Scientist: A tyrosine stands out at this site, an aromatic ring among many arginines and lysines. It belongs to our target, the ribonuclease P protein component from Halothiobacillus.

Target sequence: MMASPKRFGFPVDVRLRRPDEYKRTLTSGKRVHCELLMAVVTPNQGANPRLGLAIAKRQTRLAHERNRVKRIARDHFRRHQAQWPSFDCVIMAKAGIEKVSNPELQIMMKQLFEKVAARCVGS

Starting minibinder: MSPAEEYIAAFKRNPDGFWDYVIEFFGRTDDEEAARIFFRALAEAAEKLGVDIDPDDDDDDDD

Structure prediction before any mutation:
Amino acid sequence: MMASPKRFGFPVDVRLRRPDEYKRTLTSGKRVHCELLMAVVTPNQGANPRLGLAIAKRQTRLAHERNRVKRIARDHFRRHQAQWPSFDCVIMAKAGIEKVSNPELQIMMKQLFEKVAARCVGS
Amino acid sequence: MSPAEEYIAAFKRNPDGFWDYVIEFFGRTDDEEAARIFFRALAEAAEKLGVDIDPDDDDDDDD
């Protein structure tokens, strides 16, 4: 039995995975900007917020740089999701994000998520 | 030609960088309705061209 381990702490029910979920969020949500990060957020009908990540390969070509951005985003989401409204959120990273230091990216991510949660009142 | 139409035309000529176009347009426009219309149109173009728009659909956290 060679089953691959799943990623603990970021289960399927907190991930935006389906194309129609991405399309709904980006066609009906509200945009939020923070420096080299953007997000689109919309309330969802579920019990918890969900996160999707759109980091294009042309913009950030090295896999470890994409993984760095994803890790920081997912880590912040995991640590704070219990305190947030139930929203669907897609985070996008602009060109140059690979040059941002870890401390600066953590600050940008924190500020972005604060704006995201603020846009999603009435949860 | 509007910036949105320029991006869609560019994507149709070379259907690569779907999310690069989305990120660029969303970053430059203040109009949420324009952004929604743009995304819908670009996604429709990708579907007609058979381009997968799934930006991060796997265990990409694998090294």

How do the two meet?

Colleague: Every structure and outcome here is computed, with nothing measured in a lab. That tyrosine, target Tyr22, lies against binder Trp19. The binder's second helix sets Trp19, Ile23 and Phe26 on a hydrophobic patch that includes target Leu26, Met38 and Met92. Its third helix rests against target Thr27, and its acidic tail reaches target Lys70.

Scientist: What happens with the binder substitutions Asp20Glu, in the second helix, and Ile53Trp, in a loop?

Colleague: Predicted affinity is about the same. Glu20 trades the salt bridge with target Arg58 for a hydrogen bond to its backbone. Trp53 keeps target Lys23 and adds Pro19 and Tyr22, but the wider coverage brings no net gain. The start remains the best design so far.

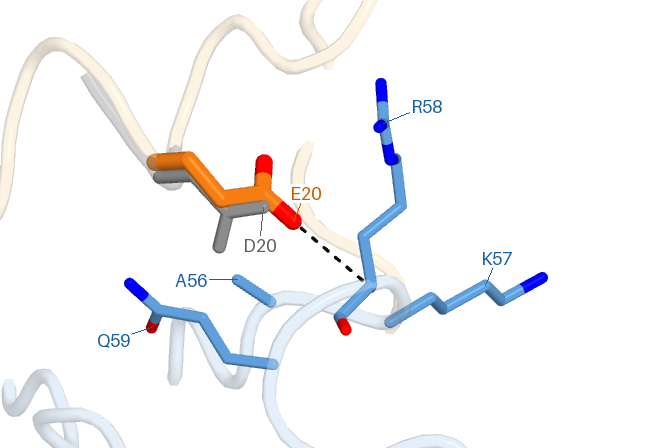
Asp20Glu beside target Arg58 and Gln59, with the old side chain gray, the new one orange and target residues blue. Each close-up shows one of several predicted models, with close polar atoms joined by dashes; the text counts only contacts that most of the models share.

Scientist: And Phe26Tyr in the second helix, with Asp62Gly in the tail?

Colleague: Predicted binding hardly changes, so neither is kept. Tyr26 touches target Leu26, Arg31, Met38 and Val40 just as phenylalanine does, suggesting room for a hydroxyl. Binder position 62 has no steady partner either way.

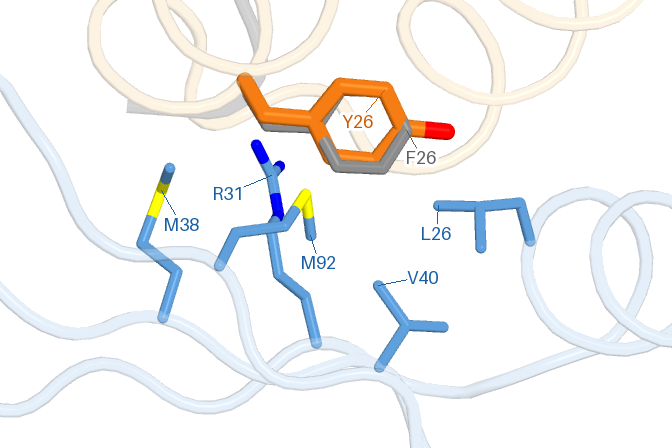
Phe26Tyr with target Leu26, Arg31, Met38 and Val40.

Scientist: What about Trp19Val, with Arg36Leu in the third helix?

Colleague: That design is predicted to bind worse and is dropped. Valine loses the tryptophan's packing against target Tyr22, Leu26, Ala54 and Met92. The binder shifts, bringing Leu36 against target Arg31, Met38 and Met92. Losing the large ring plausibly unseats it, though this step cannot separate the substitutions.

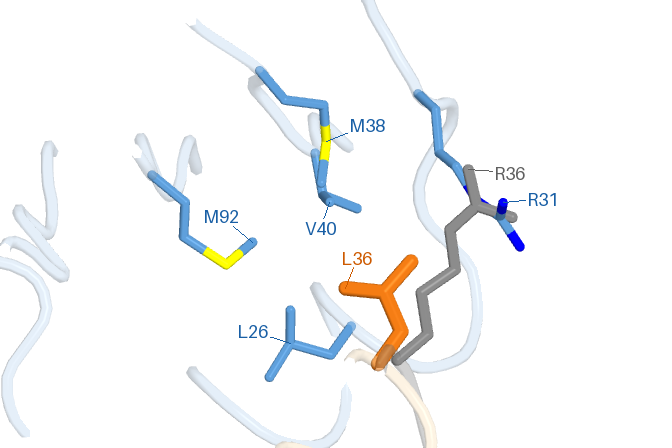
Arg36Leu near target Arg31, Met38 and Met92, with the old binder laid onto the new pose.

Scientist: How about Asp16Leu in a loop and Glu32Leu in the third helix?

Colleague: They are expected to make little difference. Leu16 loses a backbone hydrogen bond to target Arg58. Leu32 settles against target Arg31, which the glutamate only grazes, while binder Phe26 stops packing there. Neither is retained.

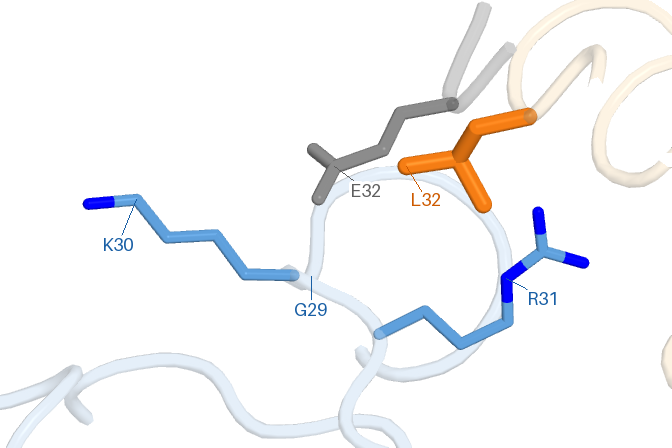
Glu32Leu beside target Gly29, Lys30 and Arg31.

Scientist: What of Gly17Glu, just before the second helix, with Glu32Trp?

Colleague: Predicted affinity falls, so the start stands. Glu17 gains a salt bridge to target Arg58, and Trp32 hydrogen-bonds to the target's Gly29 backbone and covers Arg31 and Val40. However, binder Phe26 loses its packing on those last residues, so the new ring may compete with an existing one.

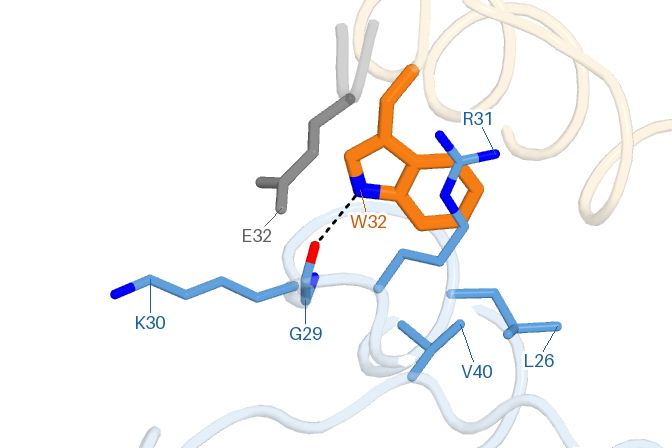
Glu32Trp with target Gly29, Arg31 and Val40.

Scientist: Suppose the second helix takes both Ile23Leu and Phe26Leu.

Colleague: The variant is predicted to bind far worse and is discarded. The original residues together cover target Met38, Val40 and Met92. Leucine is also hydrophobic, but it branches differently from isoleucine and lacks a flat ring, so shape may matter. The variant cannot be placed reliably, leaving its contacts unknown.

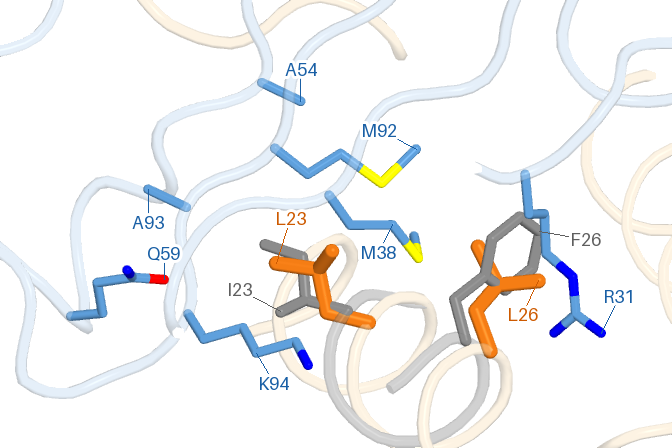
Ile23Leu and Phe26Leu with target Arg31, Met38, Met92 and Lys94.

Scientist: What do Tyr21Gln, in that helix, and Asp54Tyr, near the tail, do?

Colleague: They leave predicted affinity roughly level and are not adopted. Binder position 21 has little contact to lose. Tyr54 gains packing against target Pro19 and Tyr22, but binder Phe26 and Phe39 lose some of theirs, perhaps cancelling the benefit.

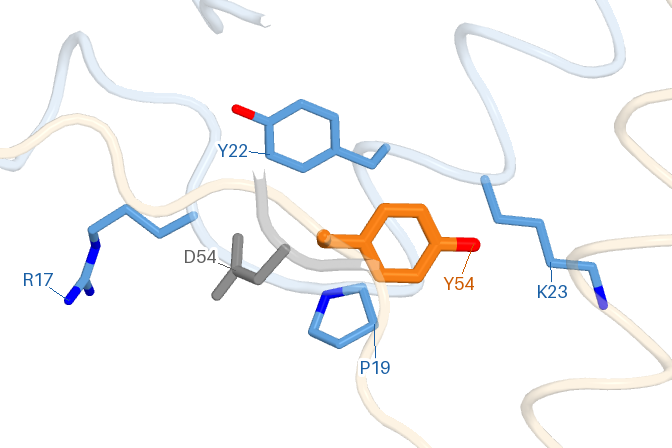
Asp54Tyr near target Pro19 and Tyr22.

Scientist: And Val22Ala in the second helix, with Arg36Ala?

Colleague: This pair is expected to hurt and is left behind. Ala36 still touches target Thr27 but cannot make arginine's hydrogen bond to the target's Gly29 backbone. Binder Val22 only brushes target Met92, though it might support the binder's own fold. Either truncation could be responsible.

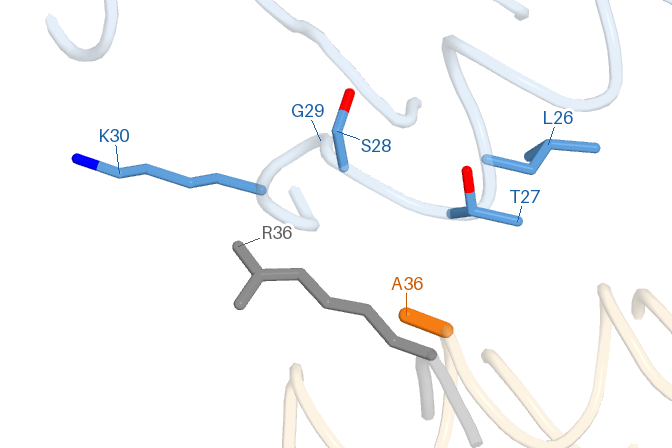
Arg36Ala beside target Thr27 and Gly29.

Scientist: How do the loop substitutions Asp30Trp and Asp60Glu fare?

Colleague: Predicted affinity falls, and both are set aside. Trp30, like the aspartate, scarcely reaches target Arg31. Glu60 loses a backbone hydrogen bond to target Asn67, and binder Ile23 leaves target Met38. Other contacts form, however, so the cause is unclear.

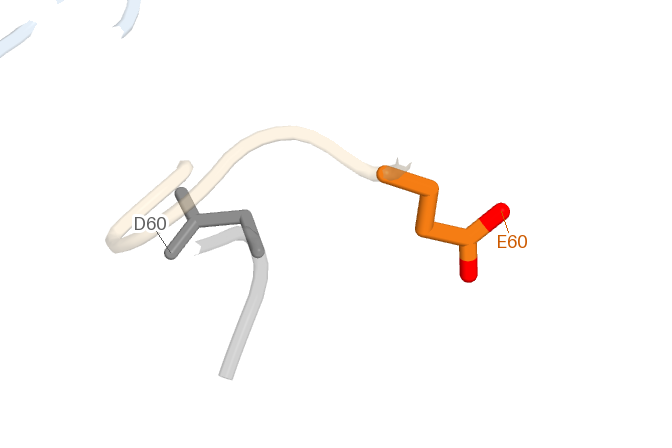
Asp60Glu, with the old binder laid onto the new pose and no target residue close enough to draw.

Scientist: What about Gly27Tyr in the second helix, with Asp60Trp?

Colleague: Binding is predicted to stay much the same. Tyr27 fills out the glycine's marginal contact with target Met38 and Lys94 and reaches His33. Trp60 exchanges the bond to target Asn67 for packing on Phe10, Arg15, Leu53 and Arg74. The contacts don't explain why this yields nothing, and the start is kept.

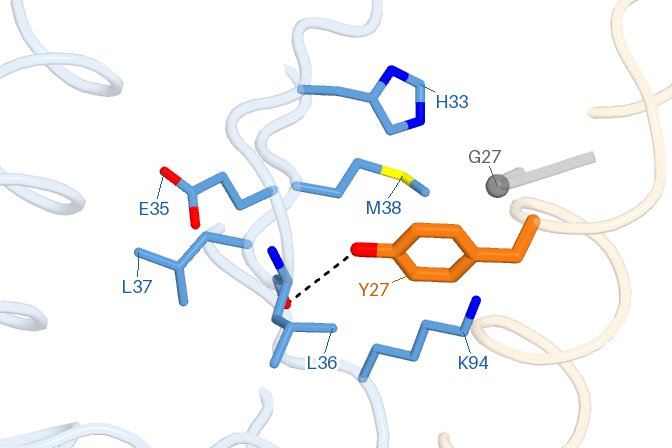
Gly27Tyr among target His33, Met38 and Lys94.

Scientist: And if Gly17Glu and Trp19Val come together?

Colleague: Predicted affinity falls sharply, so they are rejected. No dependable bound arrangement emerges. Valine probably cannot fill the tryptophan's place on the hydrophobic patch, and replacing glycine may strain the binder's loop. Each has appeared in another weaker prediction, but never alone.

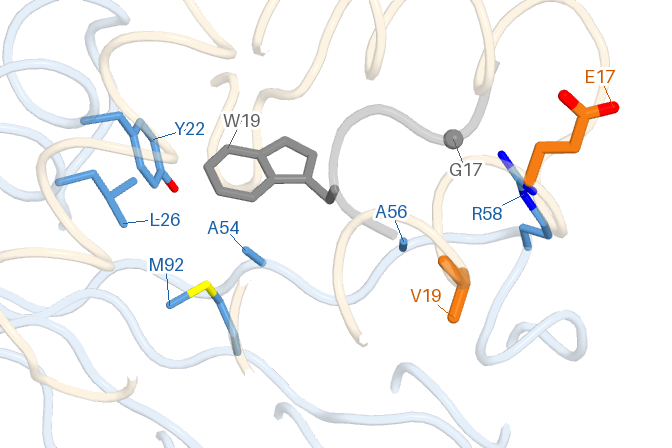
Trp19Val and Gly17Glu laid onto the earlier design's pose, near target Tyr22, Leu26 and Arg58.

Scientist: What follows from Ala35Leu in the third helix, with Asp62Asn?

Colleague: The pair is expected to hurt badly and goes no further. Binder Ala35 only skims target Arg31, Asp62 has no steady partner, and the variant has no trustworthy placement, so contacts explain little. Leucine might crowd the binder's helices, but that is conjecture.

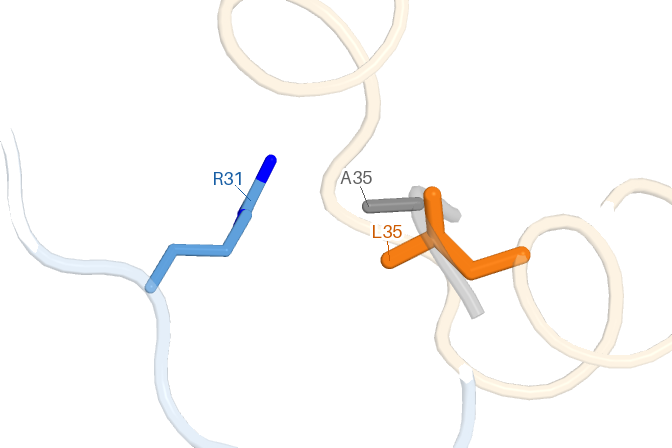
Ala35Leu beside target Arg31.

Scientist: How about Asp20Thr with Glu32Asp?

Colleague: Predicted affinity holds about steady. Thr20 still touches target Arg58 but gives up the salt bridge, while Asp32 gains one with target Arg31. These may offset each other. The start is still the best design so far.

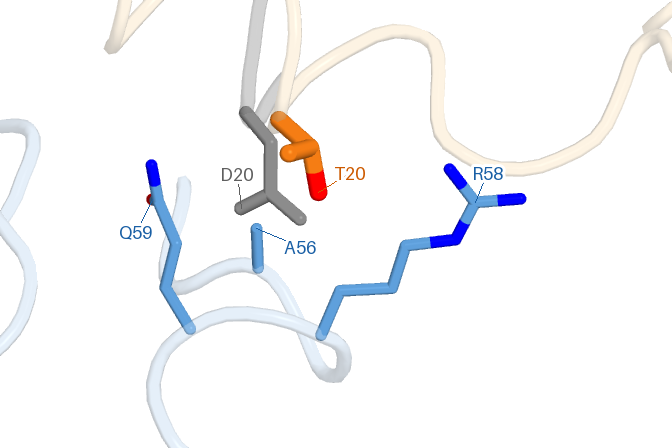
Asp20Thr with target Ala56, Arg58 and Gln59.

Scientist: And Asp20Ser, with Phe39Tyr in the third helix?

Colleague: This design is predicted to bind better and becomes the best design so far. In place of the salt bridge, Ser20 hydrogen-bonds to the backbone of target Arg58, and its own backbone bonds to target Gln59. Binder Glu24 takes over the pairing with that arginine. Tyr39 keeps the ring's contacts with target Lys23, Leu26 and Thr27. A small hydroxyl side chain may fit the target loop more closely, though the tyrosine could also contribute.

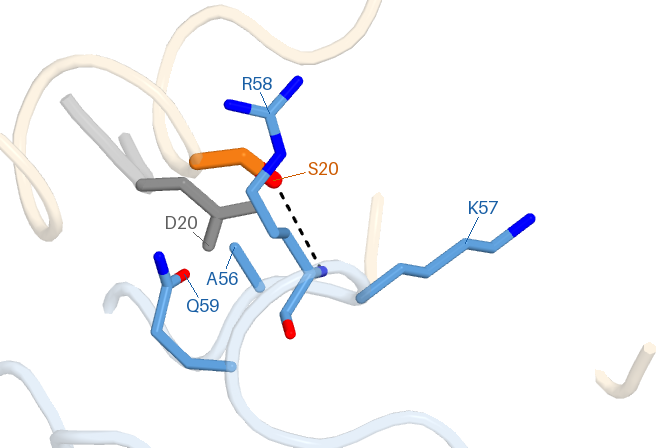
Asp20Ser with target Ala56, Arg58 and Gln59.

Scientist: Building on that, what do Ile23Leu and Glu32Arg do?

Colleague: They are expected to hurt, so neither is carried forward. The binder shifts, Leu23 leaves target Ala56 for Ala93 and Lys94, and binder Ser20 loses its bonds involving backbone, although new bonds form to target Gln59. Arg32 loses the glutamate's hydrogen bond to the backbone of target Arg31. Altered branching or repulsion between positive charges could be the cause.

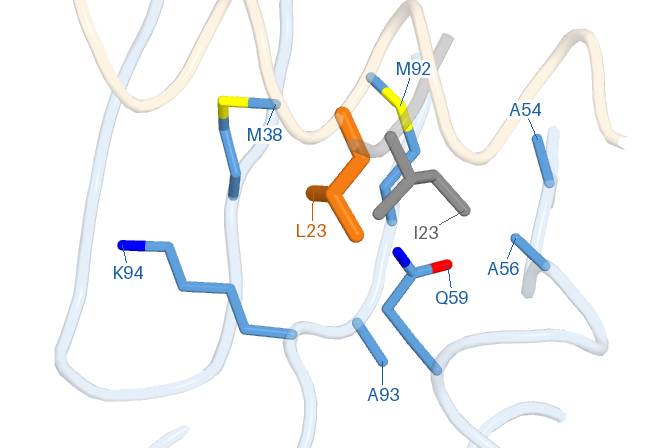
Ile23Leu among target Met38, Gln59, Met92 and Lys94.

Scientist: What about Arg36Gln with Ile53Thr?

Colleague: Predicted affinity rises, and both are kept. Gln36 stays against target Thr27 without the bond to target Gly29, and Thr53 gives up the isoleucine's contact with target Pro19. Those losses don't explain the gain. Removing a positive charge near this basic target might help, but designs with leucine or alanine there fare worse, so charge alone is not an established explanation.

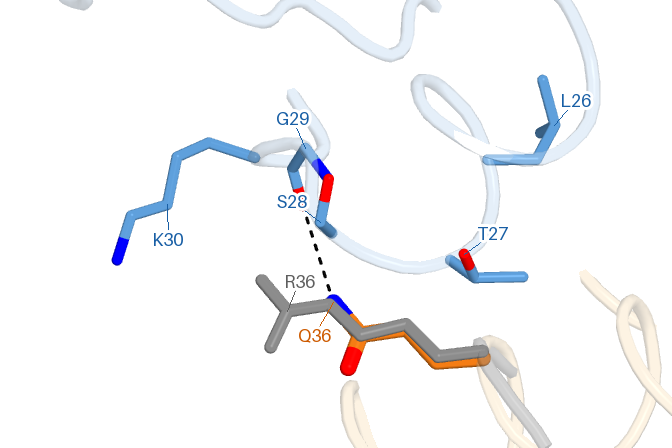
Arg36Gln beside target Thr27 and Gly29.

Scientist: Which design is best overall?

Colleague: The one carrying Asp20Ser, Arg36Gln, Phe39Tyr and Ile53Thr. It is predicted to bind far better than the start, with a confidently modelled interface.

Final sequence: MSPAEEYIAAFKRNPDGFWSYVIEFFGRTDDEEAAQIFYRALAEAAEKLGVDTDPDDDDDDDD

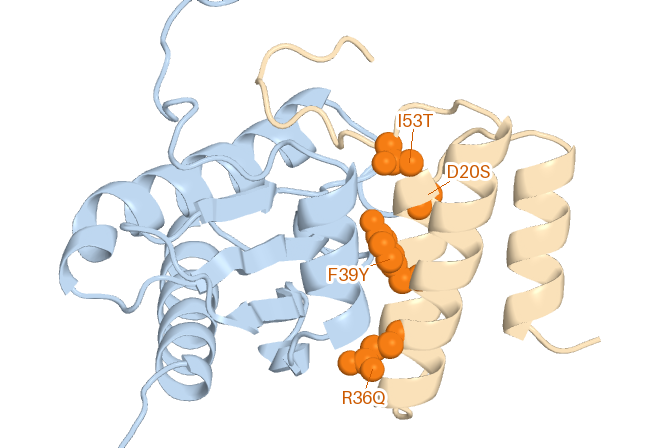
The whole final complex, with the target pale blue, the binder pale orange and side chains that differ from the start as orange spheres.

Scientist: So what does this target want from a binder?

Colleague: The predictions favor a well-fitted hydrophobic center on the binder: a large aromatic at 19 against target Tyr22 and Leu26, isoleucine at 23 against target Met38 and Met92, and phenylalanine or tyrosine at 26. Binder Tyr39 and the neutral, polar Gln36 meet target Thr27, while the small Ser20 hydrogen-bonds to the target's Arg58 loop. Acidic residues suit the basic surroundings, with binder Glu32 pairing with target Arg31, and the tail aspartates with target Arg15, Arg66 and Arg74.

The predictions disfavor designs that shrink binder Trp19, put leucine at 23 or 35, or replace Gly17 with glutamate, though paired substitutions leave individual blame uncertain. Adding bulky rings around the edge creates contacts without raising predicted affinity.